The binder covers a patch of thiamine-phosphate synthase, from a Clostridia bacterium, where largely nonpolar strand and loop residues are bordered by charged side chains. It is a nanobody, and both chains are numbered sequentially. All structures and outcomes here are computed, and none is measured.

Target sequence: MKHSLYFIVSSDFMRNKPLSQVVKEAVAGGVDMIQLREKCLPARRVYELAVELKEALKCSASRLLINDRVDIALAVGADGVHLAQDGLPVGTVRRMVGHAMLIGVSTHSLEEVLQAEDEGADYVLFSPIFPTTCKPGAEPKGVKSLEEIYRKVNIPVIPLGGINKNTLPEITRCGVTNAAVMSALLTAEDPKQAAAELKAILTEEDT

Starting nanobody: DVQLQASGGGSVQAGGSLRLSCVASQNVDDFISTGWYRQVPGSQRERVALIVYSLTAYAGSVEGRFTISRDNAKNSIYLQMNNLKPEDSAVYYCRARDSGIYWGQGTQVTVSS

Computed backbone of the complex, before any changes:
């Protein structure tokens, strides 16, 4: 059974540990995919962080994706790139990166999910599922909307937004086997333990 | 370079089961994605089931009835097809991707009423 924990990271949330250490601990707890999301740093700094994270993941099966910066994803040999709705079109990025790299897309409606699938995205994030402060004004979509989308498309759909150990069980009860988190792990005192708790919920086979 | 060999097709009555196999010339965990597609004459190939690293997805028409899996020890990708319906009749192809895209030869599945 495939169960994936997807972790979105940013140096904006660093507290007492280097980001690479937080990522290594989260991976040791069961994180499968890491997205580096830096919106406010110069390209050199984003590149340096990407190199650090790729080195930190070198001996693991976890995959590194770069948000937005296709050039940096190529420069570090990342496993993939992640695109916002206002980013480069999927087809354009595919021509740039070829088939060796994943392309993921942030989506907020069934229409956006279907368009991403049609354009050749490898997976989508669908957000926000639950109330979150990260995107003021965004209406939560709820687990019922997620369940409907999950059934209607045949690329992976990864829920995001307001997901933590208390809300994740609502998602798994609908048969969804993966989830994305950001603050639930970035703000955790023990990222390894926090990731392990989330992974255990994802991998529960029944009651 | 990369070779995929699909097998396991055949004829079965509606409600029956089949298991398709696809043997790769390399470890299947090394692919970015692996999947099964199907095609009826005159139509485009459609995705049936997909693995992208640790993520899985299914076409809505097969969800709950089909299960994709991998066995790296046997370099194999499987499609377990349960509760088969006449509309599942098609040529089934396995596909794998790394820096290139690779297709297996088709295997015919025929489901009779």
């Amino acid at each position: 059974m495939k169960h994936s924990l997807y972790f979105i990271v940013s140096s904006d949330f660093m507290r007492n540990k280097p980001l690479s250490q937080v990522v290594k601990e989260a991976v040791a707890g069961g994180v499968d995919m890491i997205q580096l999301r830096e919106k406010c740093l110069p390209a050199r700094r984003v590149y340096e962080l990407a190199v650090e994270l790729k080195e930190a993941l070198k001996c693991s099966a976890s995959r590194l994706l770069i948000n937005d910066r296709v050039d940096i994803a190529l420069a570090v040999g990342a496993d993939g790139v992640h695109l916002a709705q206002d980013g480069l079109p999927v087809g354009t990025v595919r021509r740039m990166v070829g088939h060796a790299m994943l392309i993921g897309v942030s989506t907020h409606s069934l229409e956006e999910v279907l368009q991403a699938e049609d354009e050749g995205a490898d997976y989508v994030l669908f957000s926000p599922i639950f109330p979150t402060t990260c995107k003021p004004g965004a209406e939560p979509k709820g687990v019922k909307s997620l369940e409907e989308i999950y059934r209607k498309v045949n690329i992976p759909v990864i829920p995001l937004g307001g997901i933590n150990k208390n809300t994740l069980p609502e998602i798994t009860r609908c048969g969804v086997t993966n989830a994305a988190v950001m603050s639930a792990l970035l703000t955790a005192e023990d990222p390894k333990q926090a990731a392990a708790e989330l992974k255990a919920i994802l991998t529960e086979e029944d009651t | 370079d990369v070779q995929l060999q699909a097998s396991g097709g055949g004829s079965v009555q509606a409600g029956g089961s089949l298991r398709l196999s696809c043997v790769a010339s390399q470890n299947v965990d090394d692919f970015i994605s692996t999947g099964w597609y199907r095609q009826v004459p005159g139509s485009q190939r459609e995705r049936v089931a997909l693995i992208v690293y640790s993520l899985t997805a299914y076409a809505g028409s097969v969800e709950g009835r089909f299960t994709i899996s991998r066995d790296n020890a046997k370099n194999s990708i499987y499609l377990q097809m349960n509760n088969l319906k006449p509309e599942d009749s098609a040529v089934y192809y396995c596909r794998a991707r790394d820096s290139g895209i690779y297709w297996g030869q088709g295997t015919q599945v025929t489901v009779s009423s």

At the start, the binder's CDR2 loop lies across target Met33, Leu102, Pro156 and Ile158, while CDR1 meets target Ala100 and CDR3 meets target His99. Binder Arg47, Glu63 and Arg97 form salt bridges with target Glu117, Arg151 and Asp122, respectively. Each mutant is made from, and compared with, the current lead, the best design so far.

What happens with S54D in CDR2 and D98R in CDR3?

Result: The pair is predicted to be harmful and is dropped. Binder Asp54 keeps the backbone hydrogen bond to target Ser4 but loses serine's side-chain bond. It also meets target Lys2 and sits near target Asp32, which probably repels it. Position 98 only grazes the target with either residue.

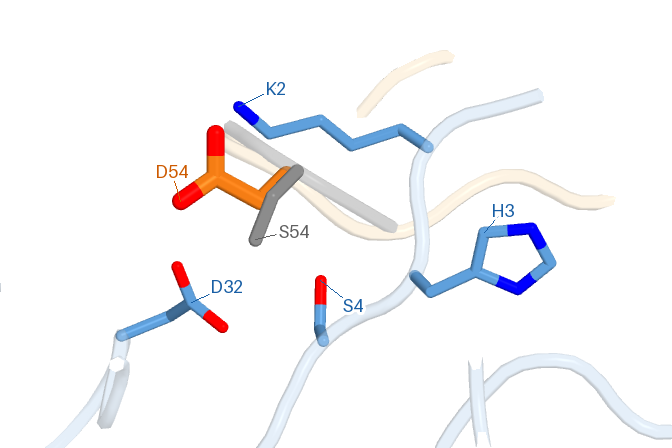
S54D beside target Lys2, Ser4 and Asp32, with the old side chain gray, the new one orange and target residues blue. These views use one predicted model apiece and draw its polar contacts as dashes; the discussion ignores those that don't recur across predictions.

How does a mutant with V52I and T56I in CDR2 and D98N in CDR3 fare?

Result: These mutations are predicted to boost binding, and the mutant becomes the current lead. Binder Ile52, one carbon larger than valine, keeps target Leu102 and Pro156 and also reaches Asp122. Ile56 rests on target Lys2 as threonine did, Asn98 stays peripheral, and binder Ile32 loses target Leu102. Fuller packing at 52 is a plausible cause, but no mutation is isolated.

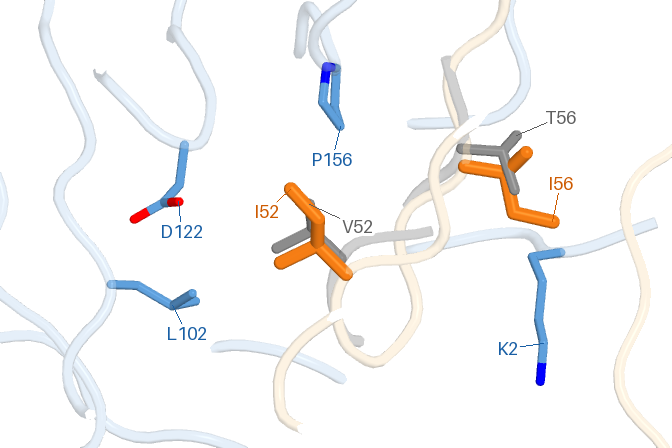
V52I and T56I with target Lys2, Leu102, Asp122 and Pro156.

What does Y53N do in CDR2?

Result: It is predicted to diminish binding sharply. Binder Tyr53 lies against target Arg63 and Leu102, whereas the mutant cannot be placed reliably on the target. A small, polar asparagine probably cannot replace the ring's broad packing surface.

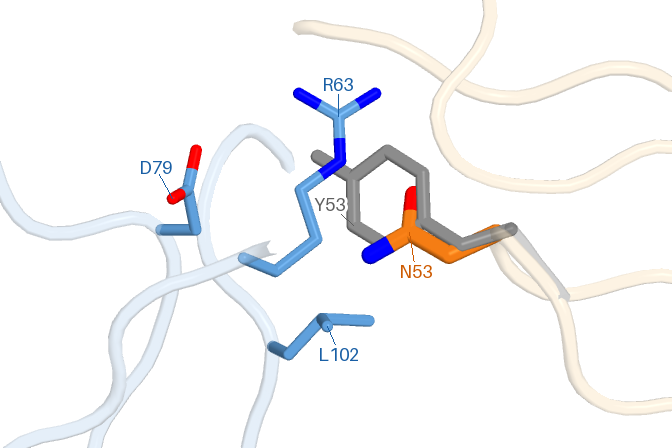
Y53N with target Arg63, Asp79 and Leu102.

What about I32V in CDR1 together with Y53F?

Result: The pair is predicted to be helpful, and both mutations join the current lead. Binder Phe53 keeps target Arg63 but trades Leu102 for Asp32, Met33, Ala61 and Ser62. Binder Val32 touches target Leu102 as well as Ala100, and Asn98 gains a backbone-to-backbone hydrogen bond with that alanine. Losing the hydroxyl may let the ring settle differently, though either mutation could be responsible.

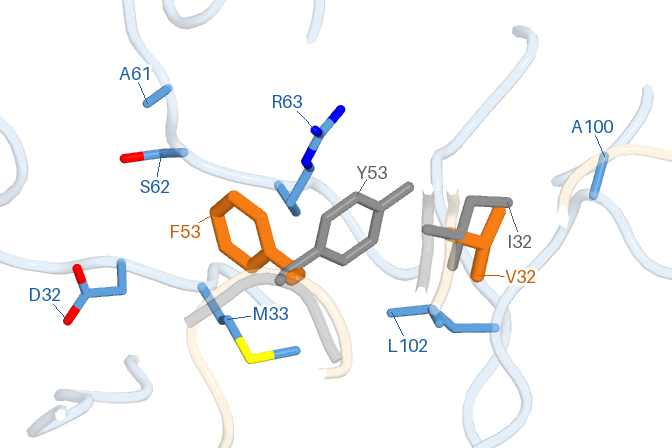
Y53F and I32V with target Met33, Ala61, Arg63, Ala100 and Leu102.

How do S54N and A59E in CDR2 combine with R97K in CDR3?

Result: They are predicted to be very harmful, leaving no dependable binding arrangement. In the current lead, Ser54 hydrogen-bonds to target Ser4, and Ala59 only brushes target Asn154. Binder Arg97 bonds to both target Asp122 and the His99 backbone. Lysine keeps the charge but may be unable to reach both partners as arginine's forked tip does; its share of the loss is unknown.

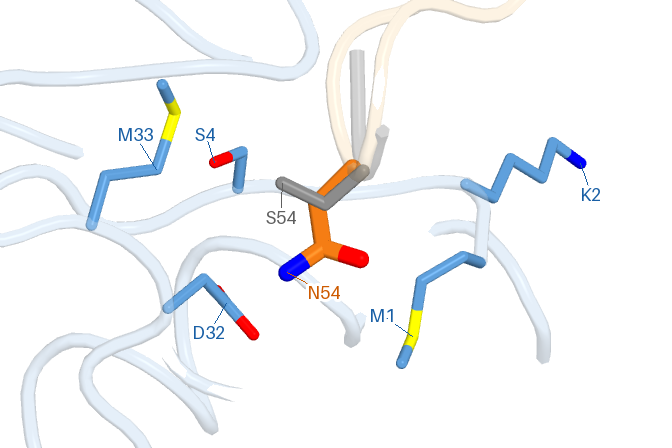
S54N with target Lys2, Ser4, Asp32 and Met33.

What follows from D29R and V32I, both in CDR1?

Result: The mutations are predicted to diminish binding. Binder Asp29 skims target Arg63, while Arg29 finds no lasting partner. Ile32 touches target Ala100 and Leu102 just as valine does, and binder Phe53 adds target Asp79. The contacts explain little, although reversing a charge near target Arg63 could be unfavorable.

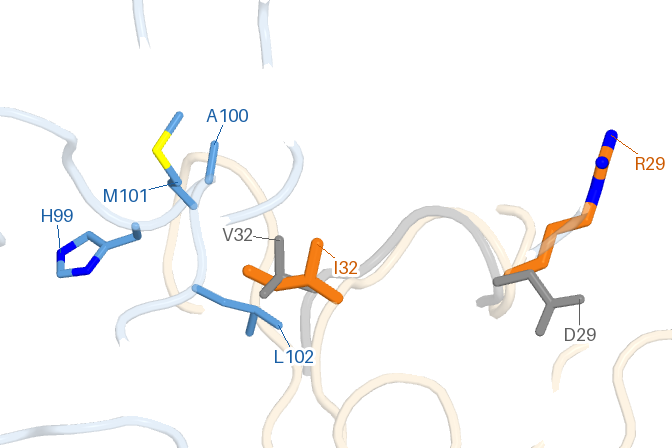
V32I and D29R with target His99, Ala100, Met101 and Leu102.

What is the effect of I56Y in CDR2?

Result: It is predicted to boost binding and is carried into the current lead. Both side chains lie against target Lys2, so no new partner accounts for the gain. An aromatic face may simply suit lysine's long chain and positive tip better than isoleucine does.

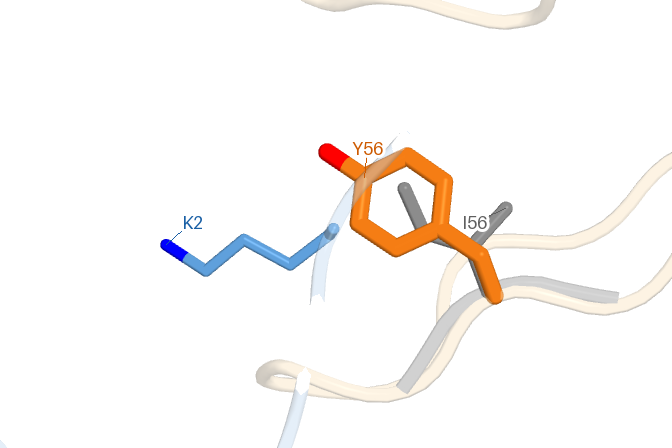
I56Y with target Lys2.

How does the binder respond to L55R in CDR2 with R97F and N98M in CDR3?

Result: The set is predicted to be severely harmful, and no trustworthy complex emerges. Binder Leu55 normally nestles among target Met33, Tyr123, Pro156 and Ile158, probably a poor home for a charge. Phe97 cannot form the salt bridge to target Asp122. Asn98 bonds to target Ala100 through its backbone, which methionine could in principle also do.

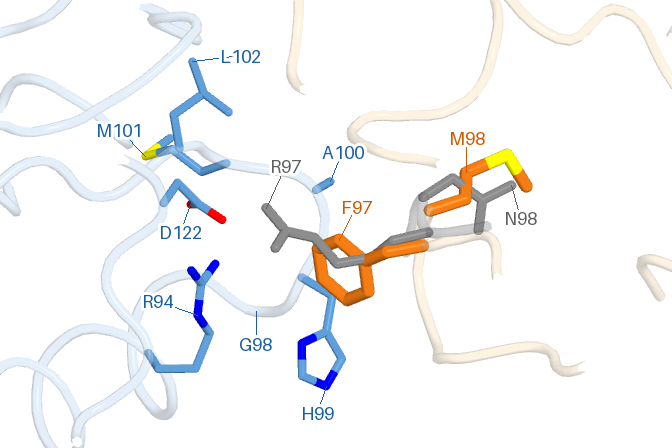
R97F and N98M, overlaid on the earlier design's pose, with target Arg94, His99, Ala100 and Asp122.

What do F53W and S54G do to CDR2?

Result: Together they are predicted to be harmful. Binder Trp53 keeps target Met33 and Arg63, leaves Ala61 and Ser62, and reaches Leu65, Asp79 and Leu102. Gly54 retains the backbone bond to target Ser4 but has no hydroxyl for the second bond. The shifted ring, the missing bond or a floppier loop could each contribute.

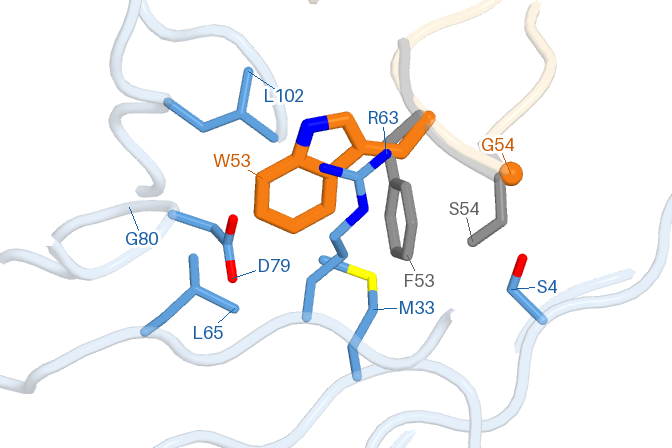
F53W and S54G with target Ser4, Met33, Arg63, Leu65, Asp79 and Leu102.

What happens with L55F alone?

Result: It is predicted to diminish binding greatly. Binder Phe55 still meets target Met33, Pro156 and Ile158, loses Tyr123, and adds Ser4, Tyr6 and Asn178. Touching more residues need not mean fitting better: the site appears to prefer leucine's branched shape to a larger, flat ring.

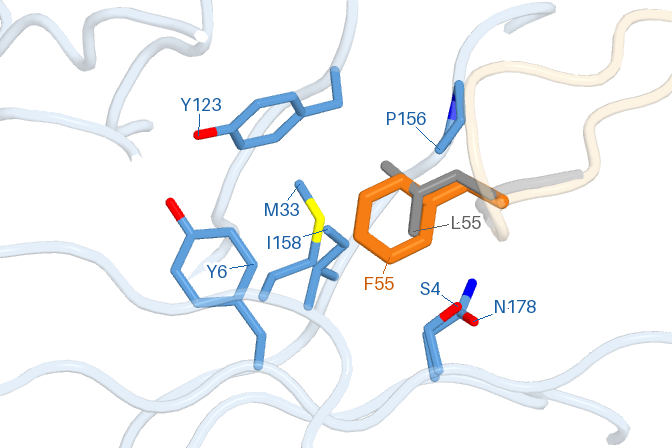
L55F with target Tyr6, Met33, Tyr123, Pro156 and Ile158.

How does a mutant spanning all three CDRs, with V32L, F53D and R97H, compare?

Result: The combination is predicted to be very harmful, and the binder's placement becomes uncertain. Asp53 puts a short, charged group where a ring covered target Met33 and Arg63. His97, shorter than arginine and mostly neutral, is unlikely to preserve the bridge to target Asp122. Leu32 adds bulk where valine met target Ala100 and Leu102. These effects cannot be separated.

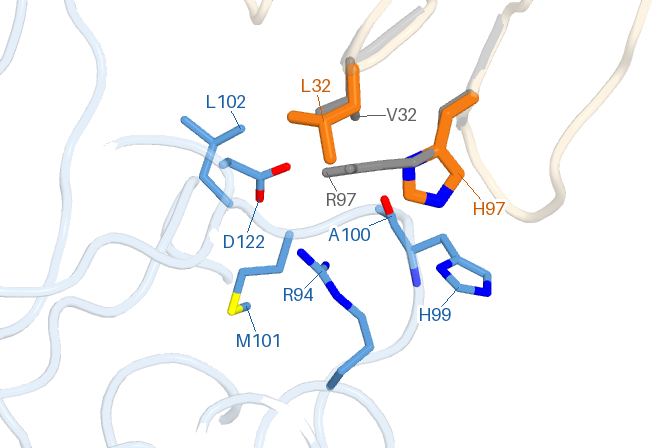
R97H and V32L, superimposed on the earlier design's pose, with target His99, Ala100, Leu102 and Asp122.

What comes of pairing I52M with F53I?

Result: The pair is predicted to diminish binding steeply. Binder Met52 keeps target Leu102 and Asp122 but loses Pro156, which binder Leu50 now touches. Ile53 keeps target Arg63 and gains Leu102, giving up Met33, Ala61 and Ser62. The bridge from binder Arg47 to target Glu117 also disappears. Both replacements are nonpolar, which suggests that shape matters here too.

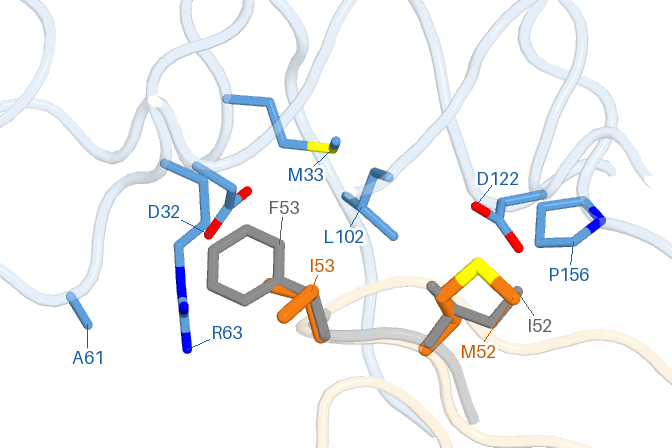
F53I and I52M with target Met33, Arg63, Leu102, Asp122 and Pro156.

What if I52K and Y58I in CDR2 accompany I101Y in CDR3?

Result: They are predicted to be highly harmful, with no convincing fit to the target. Lys52 might seem a partner for target Asp122, but isoleucine there also covers target Leu102 and Pro156, where burying a charge is probably costly. Binder Tyr58 only skirts target Val153 and Asn154, and Ile101 rests on target His99, yet either replacement may add to the loss.

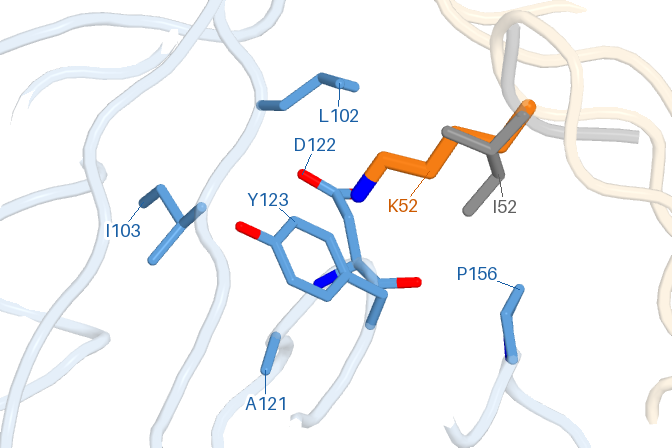
I52K, placed on the earlier design's pose, with target Leu102, Asp122, Tyr123 and Pro156.

How do L55M and Y56N in CDR2 fare with S99R in CDR3?

Result: This set is predicted to be harmful. Binder Met55 keeps leucine's partners and adds target Ser4, but neighboring Ser54 loses its backbone bond to that residue. Asn56 still meets target Lys2, now without a ring, and position 99 remains marginal. The lost bond and lost aromatic surface are both plausible causes.

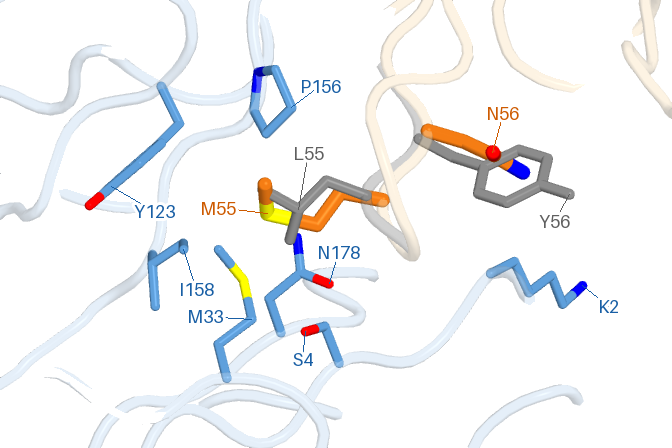
L55M and Y56N with target Lys2, Ser4, Met33, Tyr123 and Pro156.

What is the outcome of Y58L and A59T with R97Y?

Result: They are predicted to diminish binding markedly, and the complex cannot be modelled with confidence. Binder Tyr58 and Ala59 have little contact with the target, so suspicion falls on losing Arg97's bonds to target His99 and Asp122. Every mutant replacing Arg97 so far behaves this way, but each carries other mutations too.

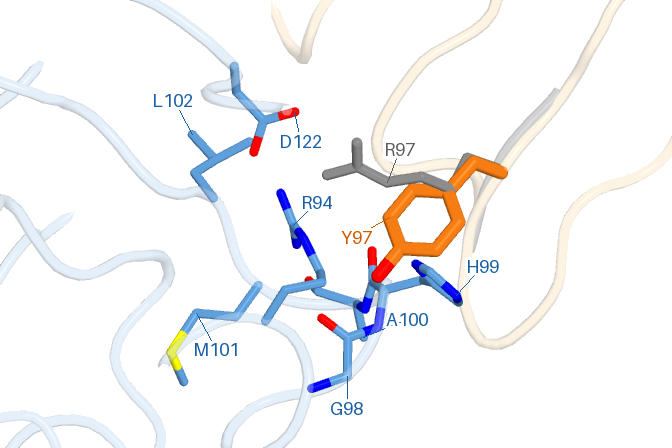
R97Y, overlaid on the earlier design's pose, with target Arg94, His99 and Asp122.

What do L50V and Y56F change in CDR2?

Result: They are predicted to be harmless but bring no clear gain, so the current lead stays. Binder position 50 hardly meets the target with either residue. Phe56 keeps target Lys2, suggesting that tyrosine's hydroxyl is dispensable. The bridge from binder Arg47 to target Glu117 is lost without evident net cost.

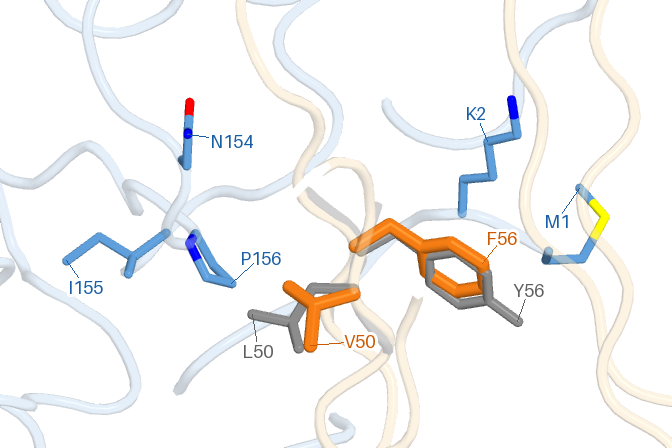
Y56F and L50V with target Lys2, Asn154, Ile155 and Pro156.

How does I101V in CDR3 compare?

Result: It is predicted to be harmless, leaving binding about level, and is not adopted. Binder Val101 lies against target His99 as isoleucine does, so the extra carbon seems to add little.

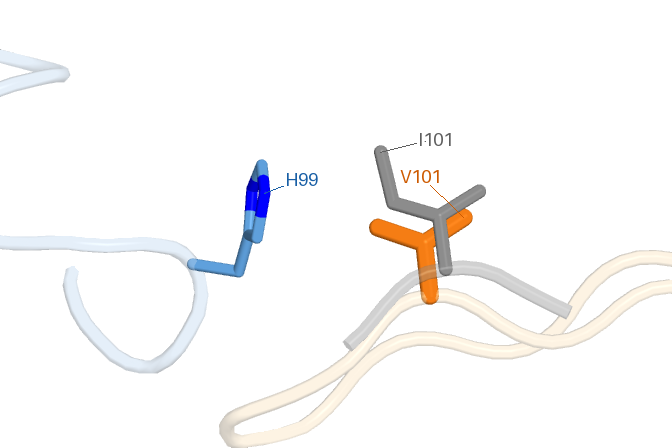
I101V with target His99.

What happens when I52V is combined with L55T?

Result: The pair is predicted to be very harmful. Binder Val52 keeps only target Pro156, losing Leu102 and Asp122. Thr55 also touches that proline and gains a hydrogen bond to target Ser4, but loses Met33, Tyr123 and Ile158. The new bond apparently cannot repay so much lost packing.

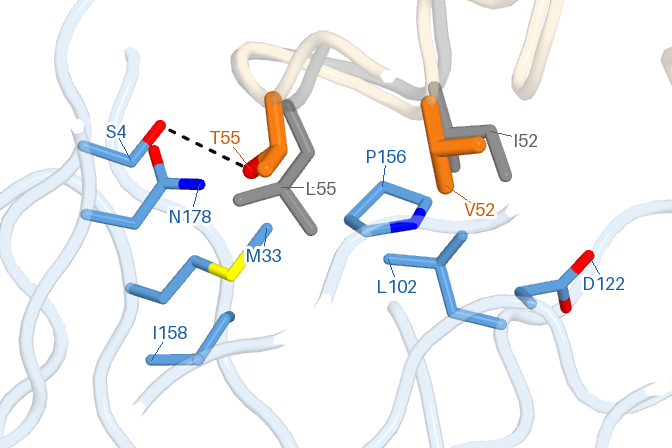
L55T and I52V with target Ser4, Met33, Leu102, Asp122, Pro156 and Ile158.

The best design overall is the lead reached with I56Y. It differs from the start by I32V, V52I, Y53F, T56Y and D98N, and is predicted to bind far better, with a confidently modelled interface.

Final nanobody: DVQLQASGGGSVQAGGSLRLSCVASQNVDDFVSTGWYRQVPGSQRERVALIIFSLYAYAGSVEGRFTISRDNAKNSIYLQMNNLKPEDSAVYYCRARNSGIYWGQGTQVTVSS

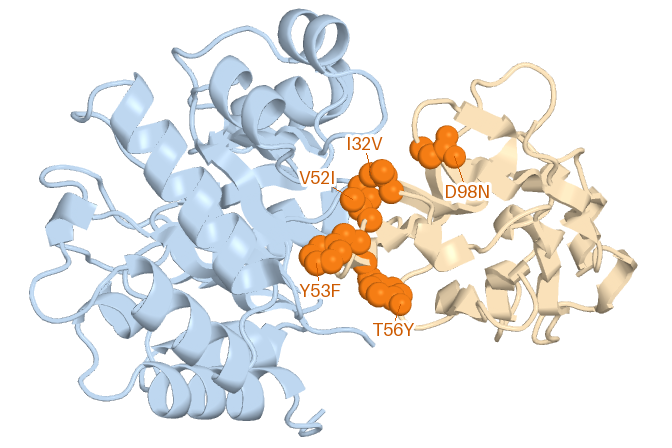
The whole final complex, with the target pale blue, the binder pale orange and side chains that differ from the start as orange spheres.

Against this target, the predictions favor a closely fitted, largely nonpolar CDR2. That means binder Ile52 against target Leu102 and Pro156, Phe53 against target Met33 and Arg63, and Leu55 among target Met33, Tyr123, Pro156 and Ile158. They also favor a small hydrogen-bonding serine at 54 for target Ser4, and tyrosine or phenylalanine at 56 beside target Lys2.

Around this core, the favored design keeps binder Arg97 paired with target Asp122 and His99, and Val32 and Asn98 beside target Ala100, although none of these is tested alone. Binder positions 50 and 101 tolerate valine. The clearest things to avoid are asparagine in place of the ring at 53 and phenylalanine at 55. Combined mutants also argue against charges at 52 through 55, smaller side chains at 52 and 55, and replacing Arg97.